# Nanobody design against a PTS IIB subunit

The target is the lactose/cellobiose-specific IIB subunit of a bacterial phosphotransferase system (PTS).

Target sequence: MIKILLACNAGMSTSLLVNKMKKVAAEHKLEADIKAVPEIQAPSHFNDINILLLGPQIKFLENKMIELADGRFPVVTINTQKYGMMDGLGVLKDAILAIKEFKKANAQ

Starting nanobody, numbered sequentially along the chain: DVQLVESGGGLVQAGGSLRLSCAASGFTISDYDVYWGRQAPGKGREWVSDIDLATGDTYYASSVKGRFTISRDNAKNTLYLQMNNLKPEDTALYYCVKKSTTPGGWKLRVWGQGTQVTVSS

Predicted structure:
């Protein structure tokens, strides 16, 4: 089960993107738990996720979120074009690649 | 060889000032996102301040805004943190971080060793 958290500035566009990502995950038989929260709520989930995705509107919070994550999971700001186009496949593929890269870098 | 070396820490009384330096080697500081973080004893890491690479805009944690000023000197390949009106809760190991983006968008970090700041009441 891959746990993906999206943090946003509480916008309707994020709900659509999450739904498209869930559809892609189901089509590829990927067991994923994908949800979005306002950025203020994101830290309460940091013991329970494999990746944090930031909406591009809150990119300025990236360094803060990286430090709060404290090396537990990768933090990725969603590509602006993919977010605007609601590219659920592209965002999900980037997230999976980031998780793989993170695990490789931290493997012993 | 990428290195970040912090200096300028020390013991200071509340209300005092310190200027921290982060000397970069093995890369050009103006080409990468570099920021200040800190870690207080027994606490988690906290982002403190950064400069936007493209615009030069500065950003601060709410706990330090109005008291700390980030700057850089590209000729010296150095990032600075001017800390004024220091408080006991500013006591921490201060470090700078260089970010590199992986193909998946994850930010790989290189850390400095840090410089200790201790603020007595």
């Amino acid at each position: 089960m891959i746990k993906i958290l999206l943090a946003c500035n509480a916008g309707m566009s994020t709900s659509l993107l999450v739904n498209k990502m869930k559809k892609v995950a189901a089509e590829h038989k990927l067991e994923a738990d994908i949800k979005a929260v306002p950025e203020i709520q994101a830290p309460s989930h940091f013991n329970d996720i494999n990746i944090l995705l930031l909406g591009p509107q809150i990119k300025f919070l990236e360094n803060k979120m990286i430090e709060l994550a404290d090396g537990r999971f990768p933090v990725v700001t969603i590509n602006t074009q993919k977010y605007g186009m609601m590219d659920g496949l592209g965002v999900l593929k980037d997230a999976i690649l980031a998780i793989k890269e993170f695990k490789k870098a931290n493997a012993q | 060889d990428v290195q970040l070396v912090e200096s300028g820490g020390g013991l200071v009384q509340a209300g005092g000032s310190l200027r921290l330096s982060c000397a970069a080697s093995g890369f050009t500081i103006s080409d990468y996102d570099v920021y200040w973080g800190r870690q207080a004893p027994g606490k988690g890491r906290e982002w403190v301040s950064d400069i936007d690479l493209a615009t030069g805009d500065t950003y601060y944690a709410s706990s330090v805004k109005g008291r700390f000023t980030i700057s850089r000197d590209n000729a010296k390949n150095t990032l600075y943190l001017q800390m004024n009106n220091l408080k006991p809760e500013d006591t921490a190991l201060y470090y700078c971080v260089k970010k590199s983006t992986t193909p998946g968008g994850w930010k790989l970090r290189v850390w400095g060793q840090g410089t200790q700041v201790t603020v007595s009441s």

All structures and outcomes here are computed predictions, and none has been confirmed by experiment.

## Facing target Glu62, Asn63 and Glu67

Lys99Gln/Arg109Tyr ranks worse than the starting nanobody, which remains the template, the best design so far. In the template's CDR3 loop, Lys99 forms a salt bridge with target Glu62 and a hydrogen bond with target Asn63, while Arg109 lies against target Ile66 and pairs with target Glu67. The variant has no reliable pose, though removing two positive charges beside an acidic helix is a plausible cost.

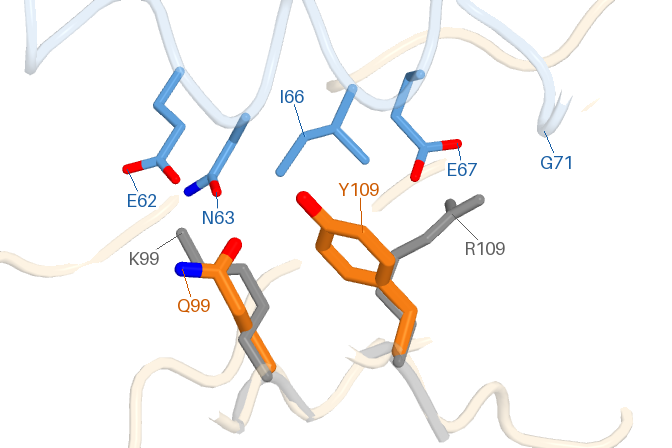
Lys99Gln/Arg109Tyr overlaid on the template's pose, with old side chains gray, new ones orange, and target residues including Glu62, Asn63 and Glu67 blue. In every panel, a dashed line is a polar contact in that particular model; the text follows the consensus of the predictions, so the two can differ.

Tyr35Leu/Thr102Ser is a predicted loss. Binder Tyr35 rests on target Asn63 and Glu67, hydrogen-bonding to the latter, and binder Thr102 bonds to target Glu101. The new contacts are uncertain, but leucine offers neither tyrosine's ring nor its hydroxyl.

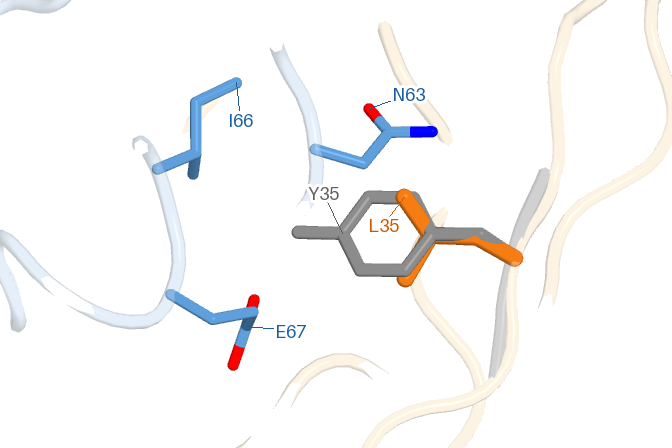
Tyr35Leu overlaid near target Asn63, Ile66 and Glu67.

Lys99Glu/Lys107Arg is expected to hurt. Both template lysines pair with target Glu62. Arginine keeps its site positive, whereas glutamate may repel that partner, an inference with no dependable pose to check it against.

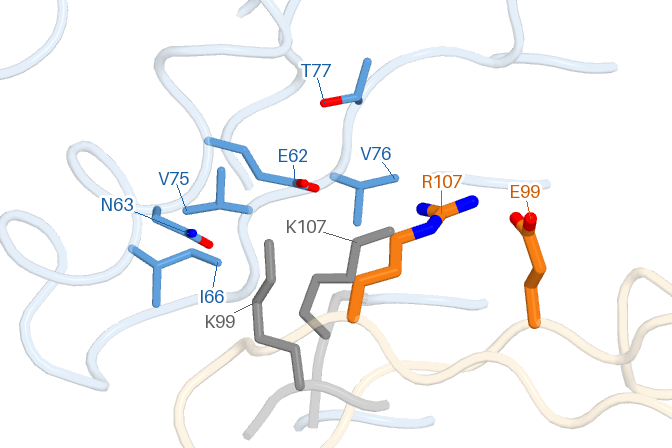
Lys99Glu/Lys107Arg with target Glu62, Asn63 and Ile66.

Tyr35Gln/Pro103His also ranks worse, and its placement is unresolved. It removes the ring lying on the target helix along with a proline that only grazes target Leu97 and Glu101. Either lost packing or altered loop shape could contribute.

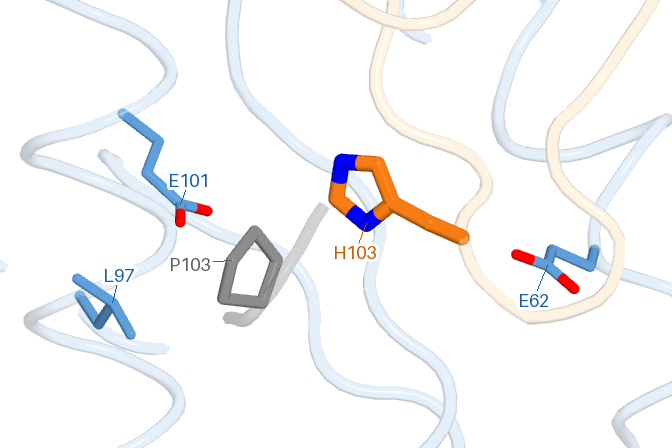
Pro103His overlaid near target Leu97 and Glu101.

Tyr35Trp/Asp50Tyr brings a predicted loss. The original residues hydrogen-bond to target Glu67 and Asn63, respectively. Two larger side chains might crowd this polar patch, although no trustworthy pose emerges.

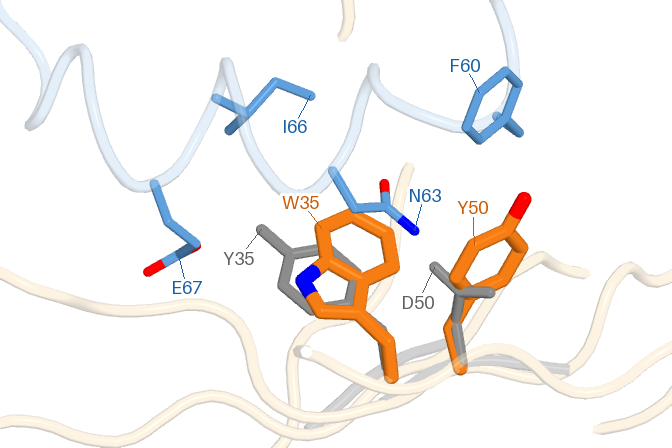
Tyr35Trp/Asp50Tyr overlaid near target Phe60, Asn63 and Glu67.

## Along the CDR3 loop

Gly105Arg/Arg109Asp is expected to hurt. Binder Gly105 only brushes target Val75 and Val76, while Arg109 supplies a salt bridge to target Glu67. The variant cannot be placed with confidence, but aspartate would put an acid where the target already presents one.

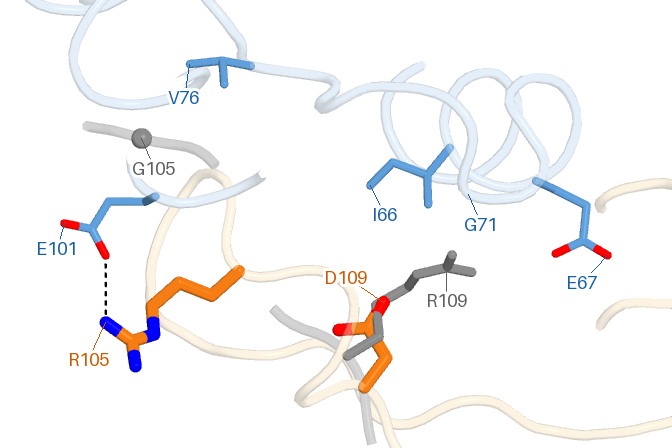
Gly105Arg/Arg109Asp with target Ile66, Glu67 and Val76.

Gly104Lys/Arg109Asn ranks worse, so the start is still the template. The backbone of binder Gly104 hydrogen-bonds to target Glu101. Lysine could disturb that geometry, and asparagine cannot replace Arg109's salt bridge, but the modelled complex is too uncertain to confirm either idea.

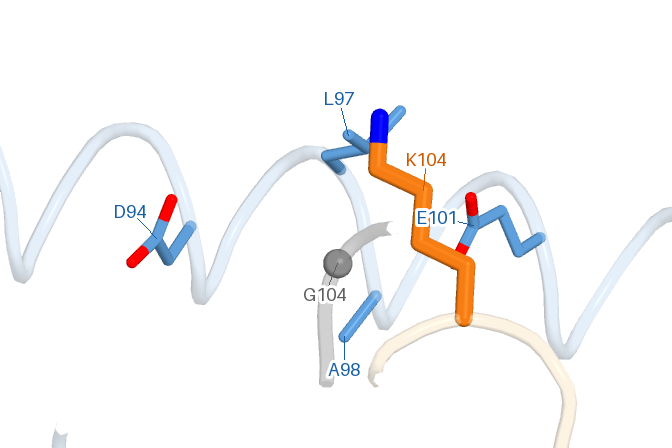
Gly104Lys overlaid near target Leu97, Ala98 and Glu101.

Thr101Arg/Leu108Arg gives a large predicted gain and becomes the template. Neither original residue has a steady target contact. Arg101 still has none, and Arg108 merely grazes target Ala105. Binder Arg45 even loses its salt bridge to target Glu67, and binder Lys107 its packing on target Ile66. The contacts do not explain the gain, though added positive charge may suit this acidic site.

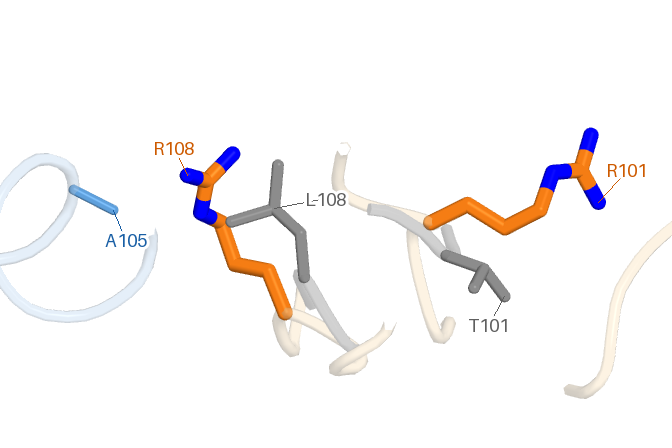
Thr101Arg/Leu108Arg with target Ala105.

## Around target Pro74, Glu101 and Phe102

Lys99Thr/Trp106Phe ranks better, and both mutations carry forward. Binder Thr99 gives up lysine's bonds to target Glu62 and Asn63, keeping only a light touch on the latter. Binder Phe106 retains tryptophan's packing on target Pro74, Ala98, Glu101 and Phe102, but not Ala105. Meanwhile, binder Arg101 now pairs with target Glu62, despite nearing the like charge of target Lys59, and binder Gly104 recovers its backbone bond to target Glu101. A shorter residue at 99 may let Arg101 approach, but neither mutation is tested alone.

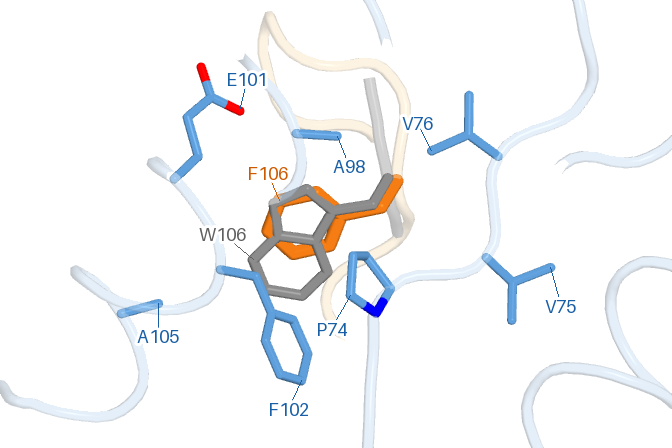
Trp106Phe with target Pro74, Ala98, Glu101, Phe102 and Ala105.

Asp50Asn/Phe106Trp is expected to help greatly and becomes the template. Binder position 50 trades its hydrogen bond to target Asn63 for a glancing contact. The restored tryptophan reaches target Ala105 again and now hydrogen-bonds to target Glu101. Its larger ring and NH donor plausibly suit this nonpolar patch edged by an acid, though removing Asp50's negative charge may also contribute.

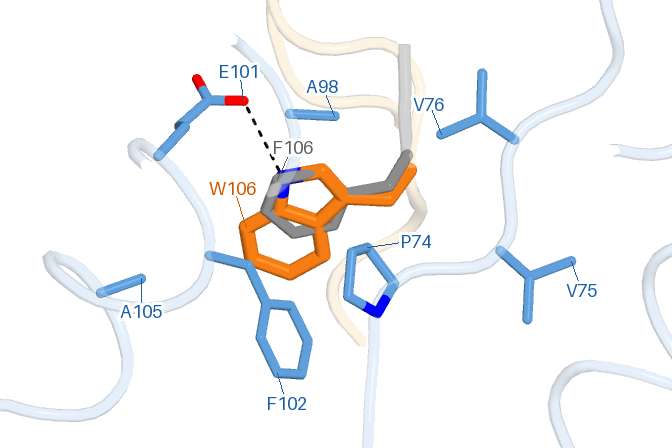
Phe106Trp with target Pro74, Glu101, Phe102 and Ala105.

Pro103Ser/Trp106Tyr ranks far worse than this template. Serine hydrogen-bonds to target Glu101, which proline hardly reaches. Tyrosine keeps most of tryptophan's packing but loses target Ala105 and the bond to target Glu101. Adding a hydrogen bond in one place need not offset losses in another.

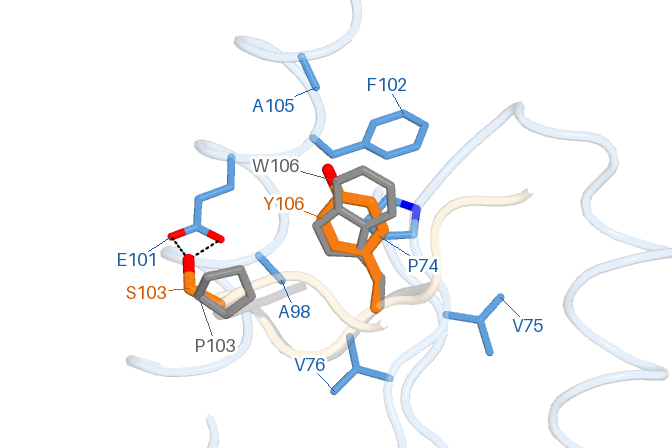
Pro103Ser/Trp106Tyr with target Pro74, Glu101 and Ala105.

Trp106Gly/Lys107Gln produces a large predicted loss. Glycine leaves only faint contacts where the ring sat. Gln107 keeps the packing on target Ile66 and bonds to the backbone of target Val75, but forfeits lysine's bonds to target Glu62 and Asn63. Binder Thr102 and Gly104 also release target Glu101, and binder Asp33 comes near the like-charged target Glu62. New packing by binder Asn50 and Thr99 apparently cannot compensate.

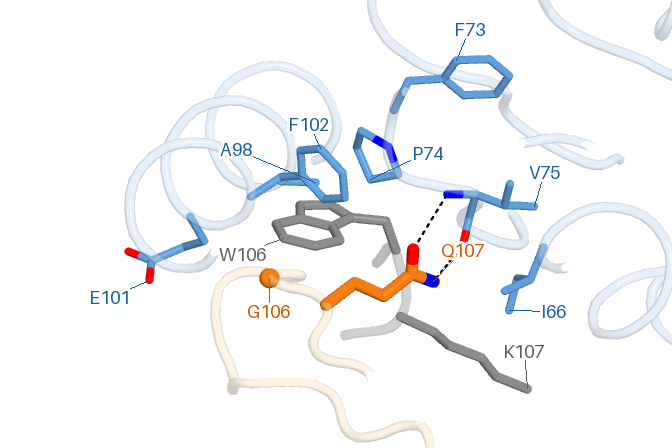
Trp106Gly/Lys107Gln with target Ile66, Val75 and Glu101, the old binder overlaid on the new pose.

Gly105Ala/Trp106Leu is expected to hurt greatly. Alanine adds bulk where glycine skims target Val75, Val76 and Glu101, and leucine lacks tryptophan's broad face and side-chain donor. Without a reliable pose, both remain possible causes.

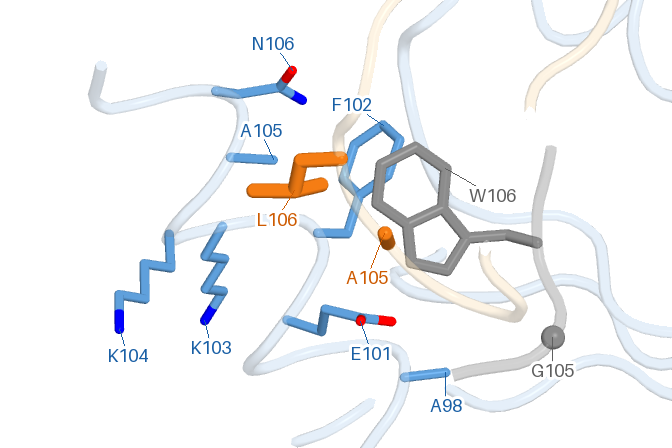
Gly105Ala/Trp106Leu overlaid near target Ala98, Glu101 and Phe102.

Asn50Asp/Gly105Gln ranks far worse, even with Trp106 intact. Asp50 regains its hydrogen bond to target Asn63, Gln105 lightly touches target Val76 and Asp94, and binder Lys107 gains packing on target Glu62. However, binder Asp33, Arg101 and Thr102 lose their bonds to target Asn63, Glu62 and Glu101, respectively. The returning charge or the added bulk may unsettle this network.

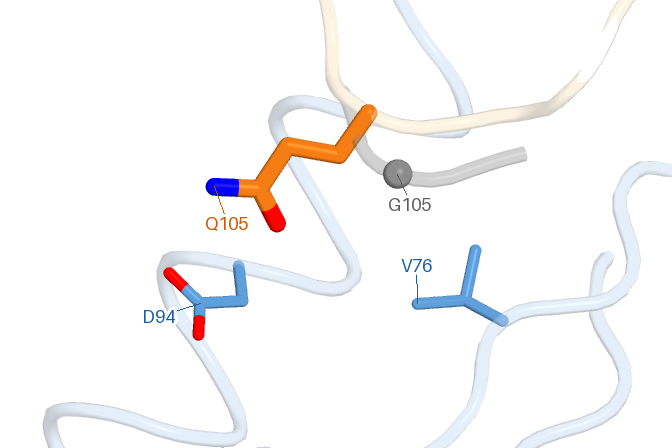
Gly105Gln with target Val76 and Asp94.

Gly105Gln/Trp106Phe is another large predicted loss, with no dependable placement. Glutamine may restrict the loop where glycine allowed it to bend, and phenylalanine's ring cannot supply tryptophan's hydrogen bond to target Glu101.

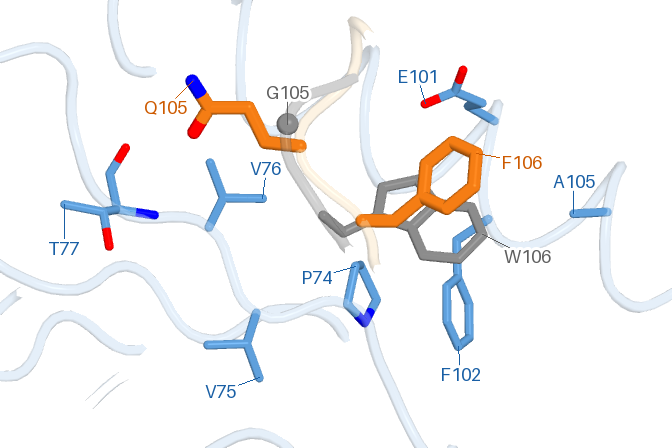
Gly105Gln/Trp106Phe overlaid near target Pro74, Val76 and Glu101.

Thr99Gln/Trp106Arg ranks far worse. It lengthens a residue that just reaches target Asn63 and replaces the ring on target Pro74 and Phe102 with a flexible, charged chain. The new contacts are unresolved, but extra positive charge is evidently no guarantee of a predicted gain.

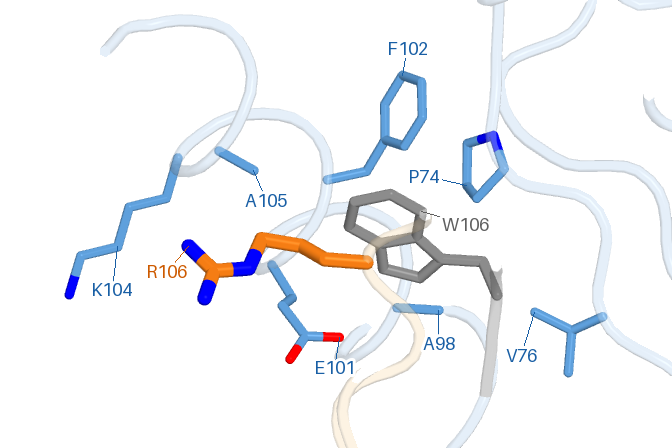
Trp106Arg overlaid near target Pro74, Glu101 and Phe102.

Pro103Ser/Trp106Phe is expected to hurt, and the template stands. Here serine, like proline, makes only marginal contact. Phenylalanine loses the packing on target Ala98 and Ala105, and neither it nor binder Thr102 hydrogen-bonds to target Glu101. This suggests that the smaller ring covers the patch less fully.

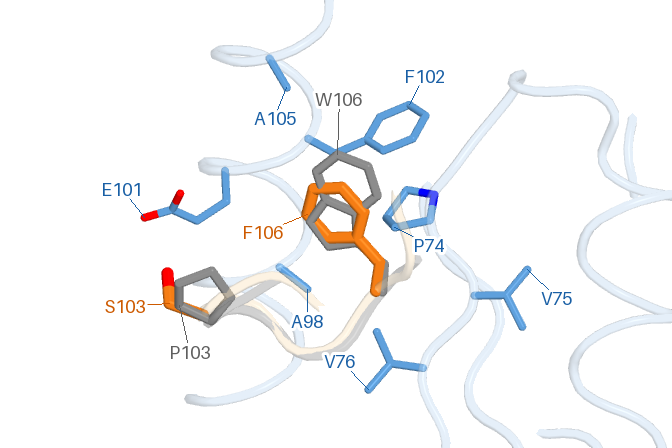
Pro103Ser/Trp106Phe with target Ala98, Glu101 and Ala105.

## The whole interface

The best design overall carries Asp50Asn/Lys99Thr/Thr101Arg/Leu108Arg. It ranks far better than the start, and its interface is predicted with confidence.

Final nanobody: DVQLVESGGGLVQAGGSLRLSCAASGFTISDYDVYWGRQAPGKGREWVSNIDLATGDTYYASSVKGRFTISRDNAKNTLYLQMNNLKPEDTALYYCVKTSRTPGGWKRRVWGQGTQVTVSS

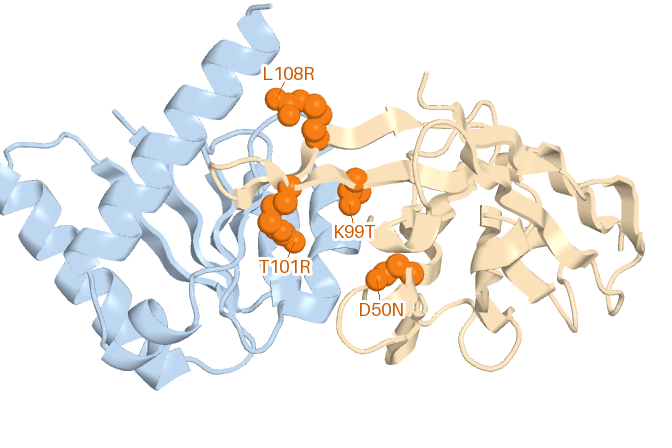
The final complex, with the target pale blue, the binder pale orange and the side chains that differ from the start as orange spheres.

The predictions favor tryptophan at binder position 106, covering target Pro74, Ala98, Phe102 and Ala105 and bonding to target Glu101, which binder Thr102 and the Gly104 backbone also hold. Phenylalanine at 106 appears in one improved design but covers less.

They also favor positive side chains along the acidic helix: binder Arg101 and Lys107 at target Glu62, binder Arg109 at target Glu67, and framework Arg45 at target Asp70 just beyond it. The rings of binder Tyr35, Trp47 and Tyr59 lie against this helix, while binder Asp33 and Tyr95 add hydrogen bonds. Neutral Asn50, short Thr99 and positive Arg108 complete the preferred binder, though paired mutations leave their individual contributions unknown.

In the binder, the predictions argue against replacing Tyr35, Pro103 or Arg109, adding side chains at Gly104 or Gly105, placing acids at 99 or 109, and putting a nonaromatic residue at 106.